This design review concerns a DUF2288 domain-containing protein from Pseudomonadota, and a small helical protein meant to bind it. Every structure here is a computed model, and every outcome, including each statement about stronger or weaker binding, is a computational prediction, not a laboratory measurement. Whether any of these designs really binds is unknown.

Target sequence: MTDQQKVPLAQKLNLETAQISWKELEPYFAGGKLICVSSDLDMLIVAEQIVADNAPVMKGWMAEEKVGQVSDEQAMRWSADNTLLWAVVIKPWILVQERSTY
Starting design: MSEKEKKLSSIIELILEFAESLGFPEKEEQREYLKKIFGIDAEKPSEESLKKVLKSLKKLFEKADDSSQLILFIEMIKQEIEKYLKN

Modelled complex:
Amino acid sequence: MTDQQKVPLAQKLNLETAQISWKELEPYFAGGKLICVSSDLDMLIVAEQIVADNAPVMKGWMAEEKVGQVSDEQAMRWSADNTLLWAVVIKPWILVQERSTY
Amino acid sequence: MSEKEKKLSSIIELILEFAESLGFPEKEEQREYLKKIFGIDAEKPSEESLKKVLKSLKKLFEKADDSSQLILFIEMIKQEIEKYLKN
């Protein structure tokens, strides 16, 4: 791997972060394609670890329940308000995260 | 089609995408891989076959340590099956 490939992975991968409504995301939730990322984590860092195939880090985040499936309870809450979520596409997945005013 | 039938179909599609991501682009190859690794017959899915897949996924998750994409597929499929069986 060249030194140029160690430039920030998110920038190199041209990751696309968008605000997407739950209505538009619901089909992907139904297909099991949505990954919920805790507000404690930076979505771009999570995306970088997925692309880097860093299994130990991913297992750790899943064990801490910081990365995982969107629950039916969460989906119902977001559906009620048609919530606008941050989203990053890492095919075939879509990472989603609640927007923080922090 | 009932919501439960739609859910079962989406789980099967996710399992097939898992096989495709491993380099089996043909449906027949995907089905053969799933039978070999998970003991699942994608053409005759049942609650009992999904329970067998759950057991296989738990073992595979414990052994997987070199691919975050495999771990994501395993975890997402596991959770979808658990939800299906709960309802």

The starting binder is a bundle of four helices, and its fourth helix does most of the work in the model. On that helix, L72 fills a greasy pocket formed by the target's I35, I50, M58, M62 and W93. Beside it, F73 lies against P92 and W93, M76 reaches I35, Q69 and W93, and I71 covers A55, K59 and M62. Polar contacts ring this core: S68 hydrogen-bonds around target I50 and D53, E80 hydrogen-bonds to Q69, and K83 forms a salt bridge with D72. Helix 1 adds S10, whose side chain hydrogen-bonds to the backbone of A30, and E17, which pairs with K33. From helix 3, F61 rests on K59 and M62.

The first variant carries L72F, F73W and M76I, all on helix 4, and it ranks worse than the starting design, which remains the parent sequence. F72 still fills the pocket and also reaches V67, W73 keeps P92 and W93, and I76 keeps all the neighbors of M76. What disappears is nearby: S68 no longer lies against D53, nor Q79 against Q69. Perhaps the added aromatic bulk disturbs the fit of the helix, but the mutations come together and none can be blamed alone.

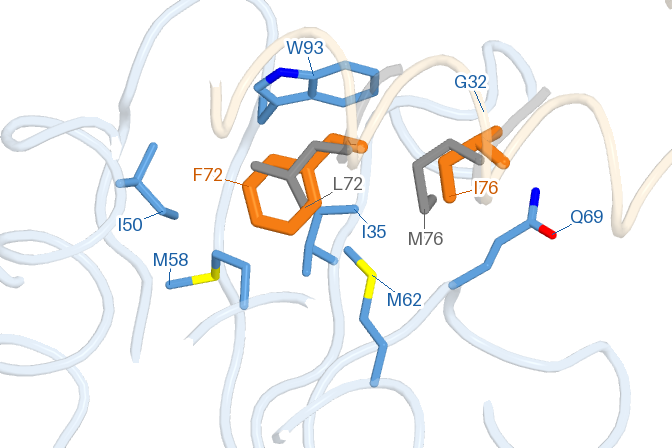
Close-up of L72F and M76I near target residues I35, I50, M58, M62 and W93, with the old side chains gray, the new ones orange and the target blue. The close-ups each come from a single predicted structure, whose polar contacts are dashed; some don't hold up in repeat predictions, and the text doesn't count them.

Next come L14F and E17Y on helix 1 with E80D on helix 4. Predicted binding is weaker, and the parent sequence stands. F14 gains contact with G31, G32, K33 and W93, where L14 has little, and D80 keeps the hydrogen bond to Q69. Y17, however, gives up the salt bridge with K33 and leans on P92 instead. Losing a charge opposite a lysine is a plausible cost, though the variant does not isolate it.

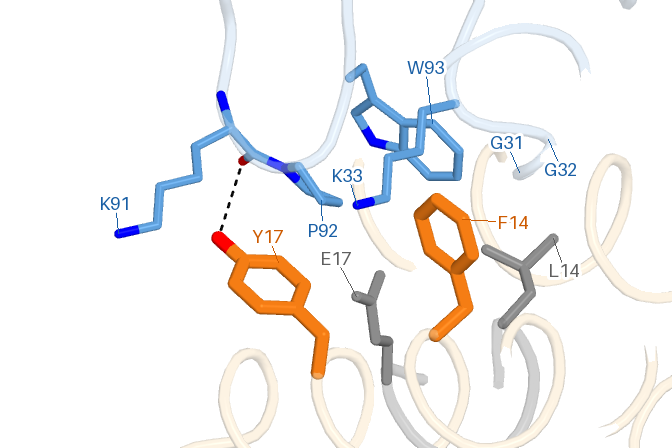
Close-up of L14F and E17Y beside target residues G31, G32, K33, P92 and W93.

F73Y, tried alone on helix 4, scores above the parent sequence and replaces it. Y73 stays against W93 but no longer touches P92, so the contact list does not account for the gain. One inference is that tyrosine keeps the aromatic ring while its hydroxyl makes the side chain more comfortable wherever water can reach it.

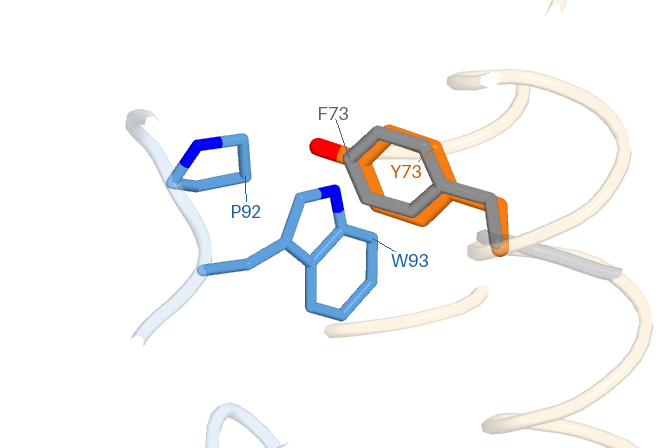
Close-up of F73Y beside target residues P92 and W93.

In this new parent, the side chain of S68 hydrogen-bonds to the backbone of Q49, I50 and N54, and that of Q69 bonds to W93 and the backbone of K91. The variant S68T, Q69N, I71L ranks level with it and is not kept. T68 holds the backbone of I50 and adds a side-chain bond to D53, but drops the bonds to Q49 and N54. N69 keeps W93 and loses K91, while L71 adds A55 and M58 to K59 and M62. Gains and losses may cancel, since each replacement is chemically close to the original.

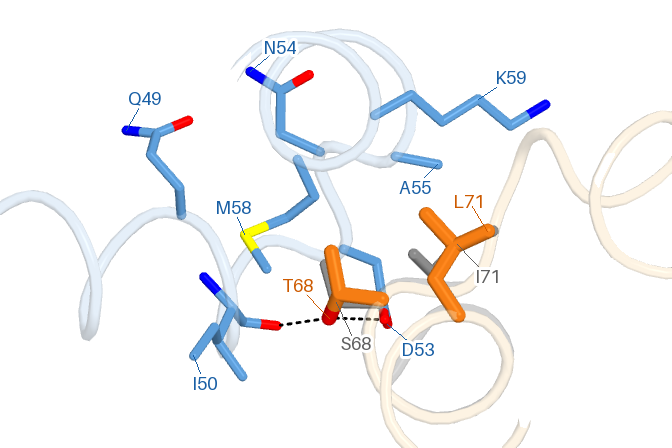
Close-up of S68T and I71L near target residues Q49, I50, D53, N54, A55, M58 and K59.

S68K, a single mutation at the start of helix 4, is less likely to bind, by the model, and the parent sequence is unchanged. The backbone of residue 68 still hydrogen-bonds to D53, but the side-chain bonds to Q49, I50 and N54 vanish, as does the contact with I50. Q69 also loses its bonds to K91 and W93. Lysine's charge might be expected to pair with D53, yet no salt bridge appears; its long side chain probably cannot replace a small hydroxyl here.

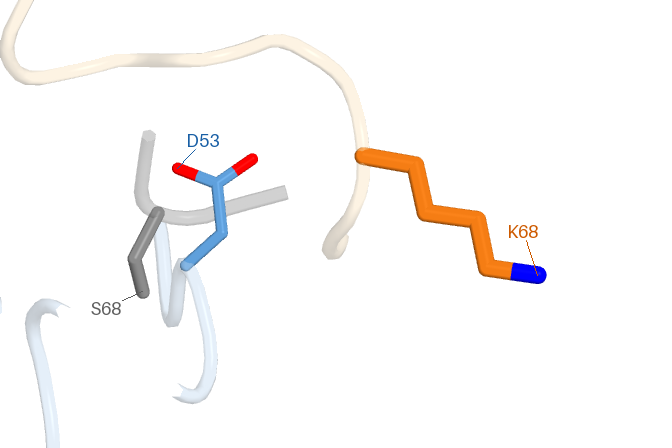
Close-up of S68K beside target residue D53, with the old binder laid onto the new pose.

D66N changes a loop residue just before helix 4, and the model sees no real difference, so the parent sequence stays. Both D66 and N66 make only marginal contact with D53 and A55. Removing a negative charge near the target's D53 could have eased repulsion, but with so little contact any effect seems too small to register.

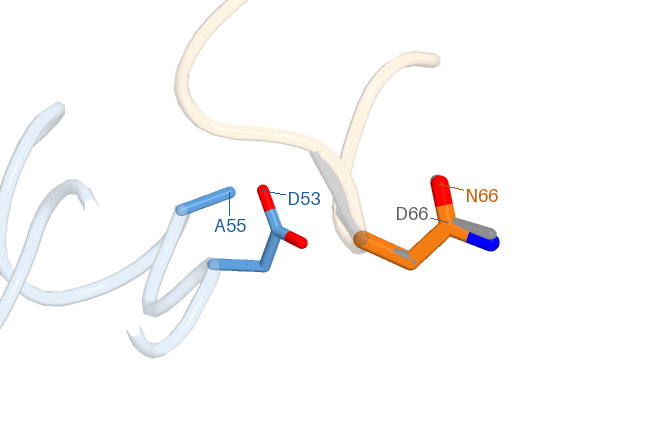
Close-up of D66N near target residues D53 and A55.

With M76A, helix 4 loses a long greasy side chain, and predicted binding is about the same; M76 is retained. A76 touches only W93, giving up I35 and Q69, and hydrogen bonds made by the neighboring Q69 and Q79 are lost as well. The contacts would suggest a penalty, and they do not explain why none appears.

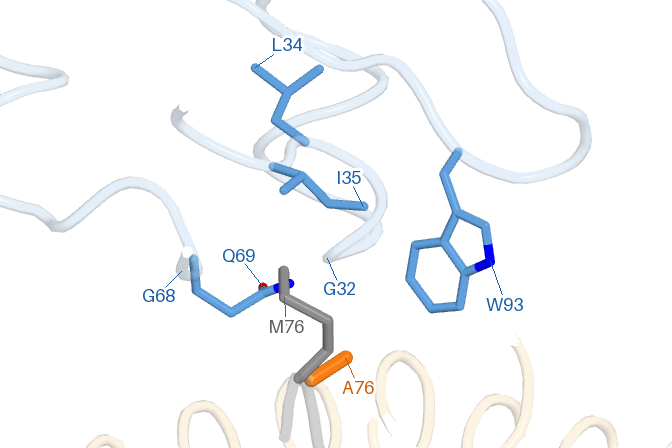
Close-up of M76A near target residues I35, Q69 and W93.

F61L on helix 3, D66S in the loop and I71M on helix 4 are made together. This variant ranks far worse, and the parent sequence holds. M71 keeps K59 and M62, and S66 is as peripheral as D66. L61 is the conspicuous change: the backbone bond to K59 and the contact with M62 are gone. Leucine lacks the aromatic ring of phenylalanine, which may matter here, although S68 also loses its bonds to Q49 and I50 and the mutations are not separated.

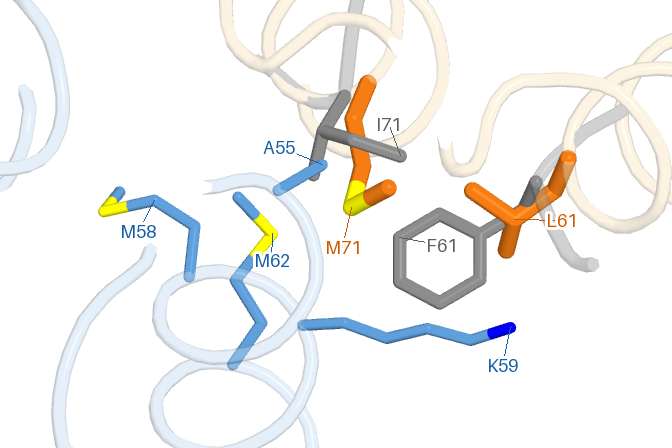
Close-up of F61L and I71M near target residues A55, M58, K59 and M62.

I71L on its own ranks level with the parent sequence, which is kept. L71 still covers K59 and M62 and adds A55. Isoleucine and leucine are similarly greasy and nearly equal in size, so a swap that changes little is unsurprising.

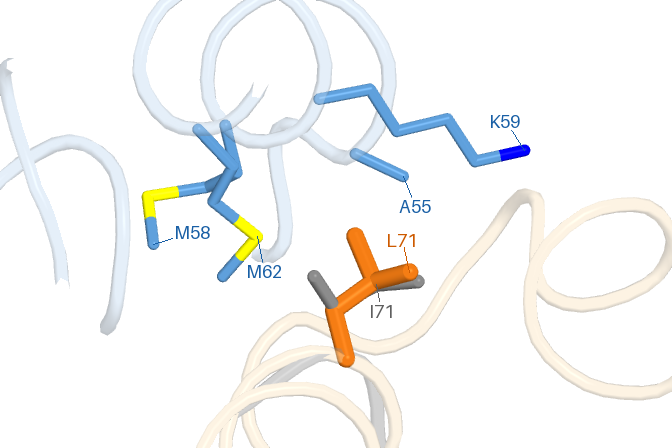
Close-up of I71L near target residues A55, M58, K59 and M62.

E17Y returns, now with Q69N and E80R, and the variant scores far below the parent sequence, which does not change. Y17 loses the salt bridge and has only slight contact with K33 and P92. N69 again keeps W93 but not K91. R80 exchanges the hydrogen bond to Q69 for one to the backbone of A30, while S10 loses its own bond to A30. Removing one acid and reversing the charge of another may weaken the match to this surface, but the blame cannot be divided.

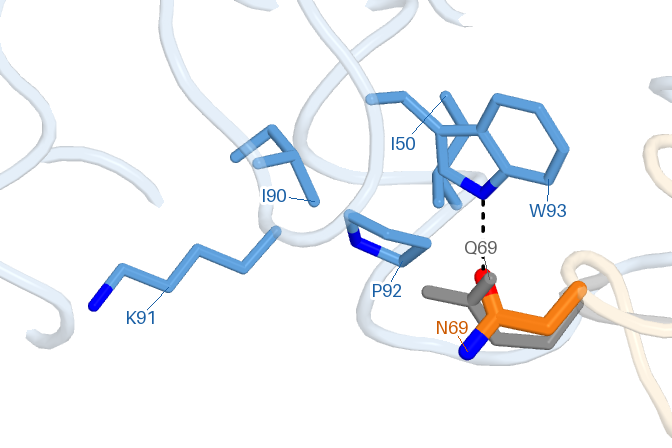
Close-up of Q69N near target residues K91 and W93.

Y73H, E75K and M76L, all on helix 4, make a variant with much weaker predicted binding, and the parent sequence remains. H73 still touches W93 and K75 still touches M62, while L76 keeps Q69 and W93 but loses I35. Elsewhere, S10 drops its bond to A30 and L72 its contact with M58. Histidine is a smaller, more polar ring than tyrosine and may suit W93 less well, but this is only one of several possible causes.

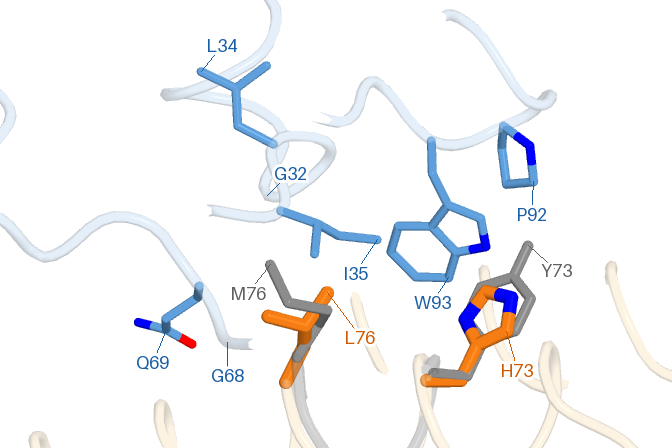
Close-up of Y73H and M76L near target residues I35, Q69, P92 and W93.

A64V in the loop, S68T at the start of helix 4 and K83R near its end are combined next. The variant ranks better and becomes the parent sequence. V64 keeps the backbone bond to K59. T68 trades the bonds to Q49 and N54 for a side-chain bond to D53. The widest change is at R83, which keeps the salt bridge with D72, adds hydrogen bonds to Q69 and the backbone of V70, and touches F29. Arginine's larger hydrogen-bonding group is a likely contributor, though not a proven one.

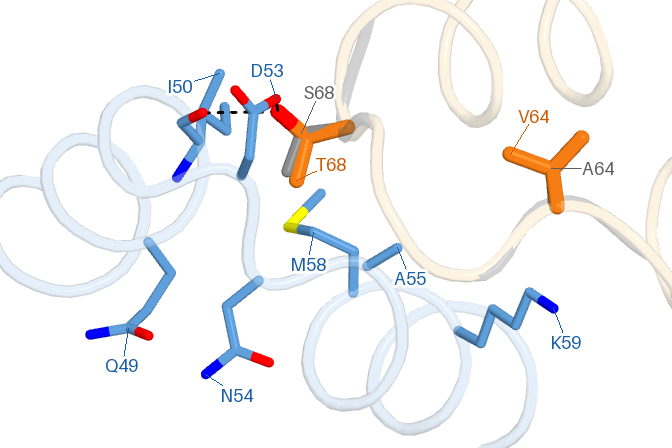
Close-up of A64V and S68T near target residues Q49, I50, D53, N54, M58 and K59.

The next variant has S10T on helix 1, D66N in the loop and T68S, which restores serine. It scores above its parent and takes its place. T10 keeps the bond to the backbone of A30 and adds contact with G31, probably through its extra methyl. S68 recovers its bonds to Q49 and N54, and K7 gains a salt bridge with D72. N66 remains marginal, as it did when tested alone on an earlier parent, so the other changes look the likelier source of the gain.

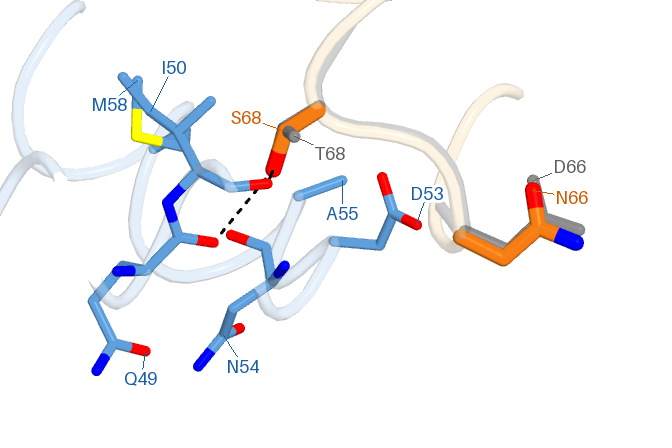
Close-up of D66N and T68S near target residues Q49, I50, D53, N54 and A55.

E75Q on helix 4 is neutral in the ranking, and E75 stays. Q75 rests on M62 just as E75 does. A new salt bridge between the binder's D65 and the target's K59 brings no visible benefit. The charge at position 75 seems to matter little, perhaps because its one neighbor is uncharged.

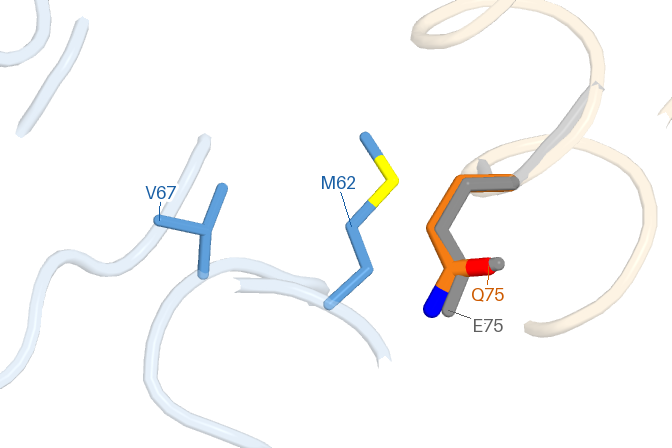
Close-up of E75Q beside target residue M62.

E62D, on helix 3, leaves the prediction essentially unchanged, and the parent sequence keeps E62. The contact here is a hydrogen bond from the binder's backbone to K59, and D62 preserves it. Because the side chain is not what makes that bond, shortening it plausibly costs little.

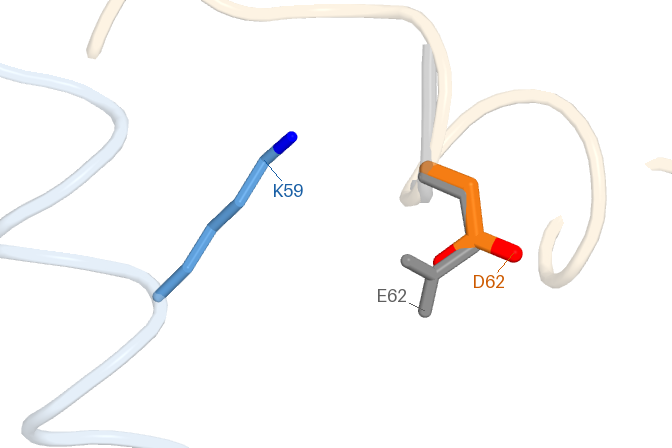
Close-up of E62D beside target residue K59.

R31K, on helix 2, also ranks about the same, and R31 is kept. Neither side chain has a steady contact with the target, and both carry a positive charge, so there is little for the interface to notice.

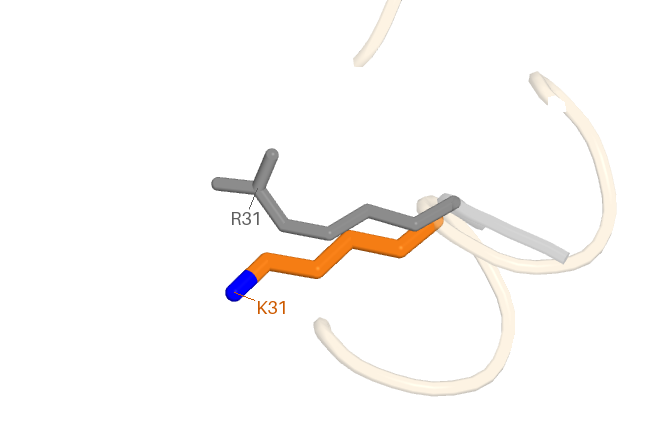
Close-up of R31K, where no target residue lies close enough to be drawn.

The best design overall is therefore the parent sequence that emerged from S10T, D66N and T68S. It differs from the starting design by S10T, A64V, D66N, F73Y and K83R, and it ranks far better, with a confidently predicted interface.

Final design: MSEKEKKLSTIIELILEFAESLGFPEKEEQREYLKKIFGIDAEKPSEESLKKVLKSLKKLFEKVDNSSQLILYIEMIKQEIERYLKN

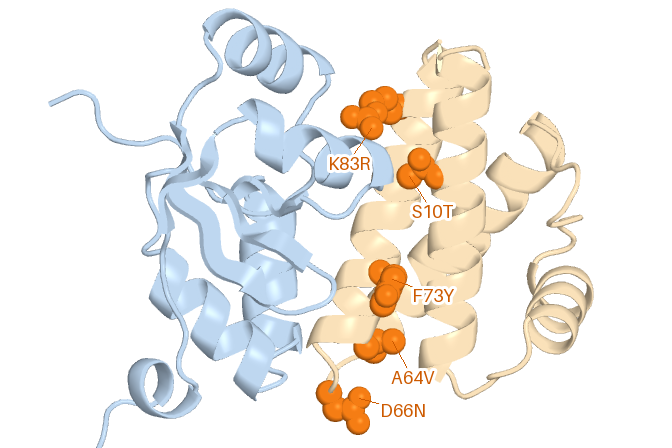
The whole final complex, with the target pale blue, the binder pale orange and the side chains that differ from the starting design shown as orange spheres.

For this target, the predictions favor a greasy helix face framed by well-placed polar and charged groups. Position 72 fills the pocket of I35, I50, M58, M62 and W93 with leucine; phenylalanine was tried only in a losing combination. Position 73 wants an aromatic residue against W93, and tyrosine is the best supported, having improved the ranking alone. Position 71 accepts isoleucine or leucine equally, and position 76 tolerates even alanine. Phenylalanine at 61 looks worth keeping over K59 and M62, though its loss was never tested alone.

Around that core, position 68 needs a small hydroxyl side chain: serine and threonine both appear in improved designs, while lysine alone ranks worse. A positive charge at 83 suits D72, and arginine offers more contacts than lysine, though it was tested only in combination. An acid at 17 answers K33, and both variants that put tyrosine there rank worse, always alongside other mutations. Threonine at 10 keeps the bond to A30 and is part of a winning combination. Positions 31, 62, 66 and 75 tolerate the conservative changes tried singly, so they promise little. What the predictions advise against most clearly is a long charged side chain at 68; discarding the acid at 17 or the aromatic ring at 61 is a more tentative warning.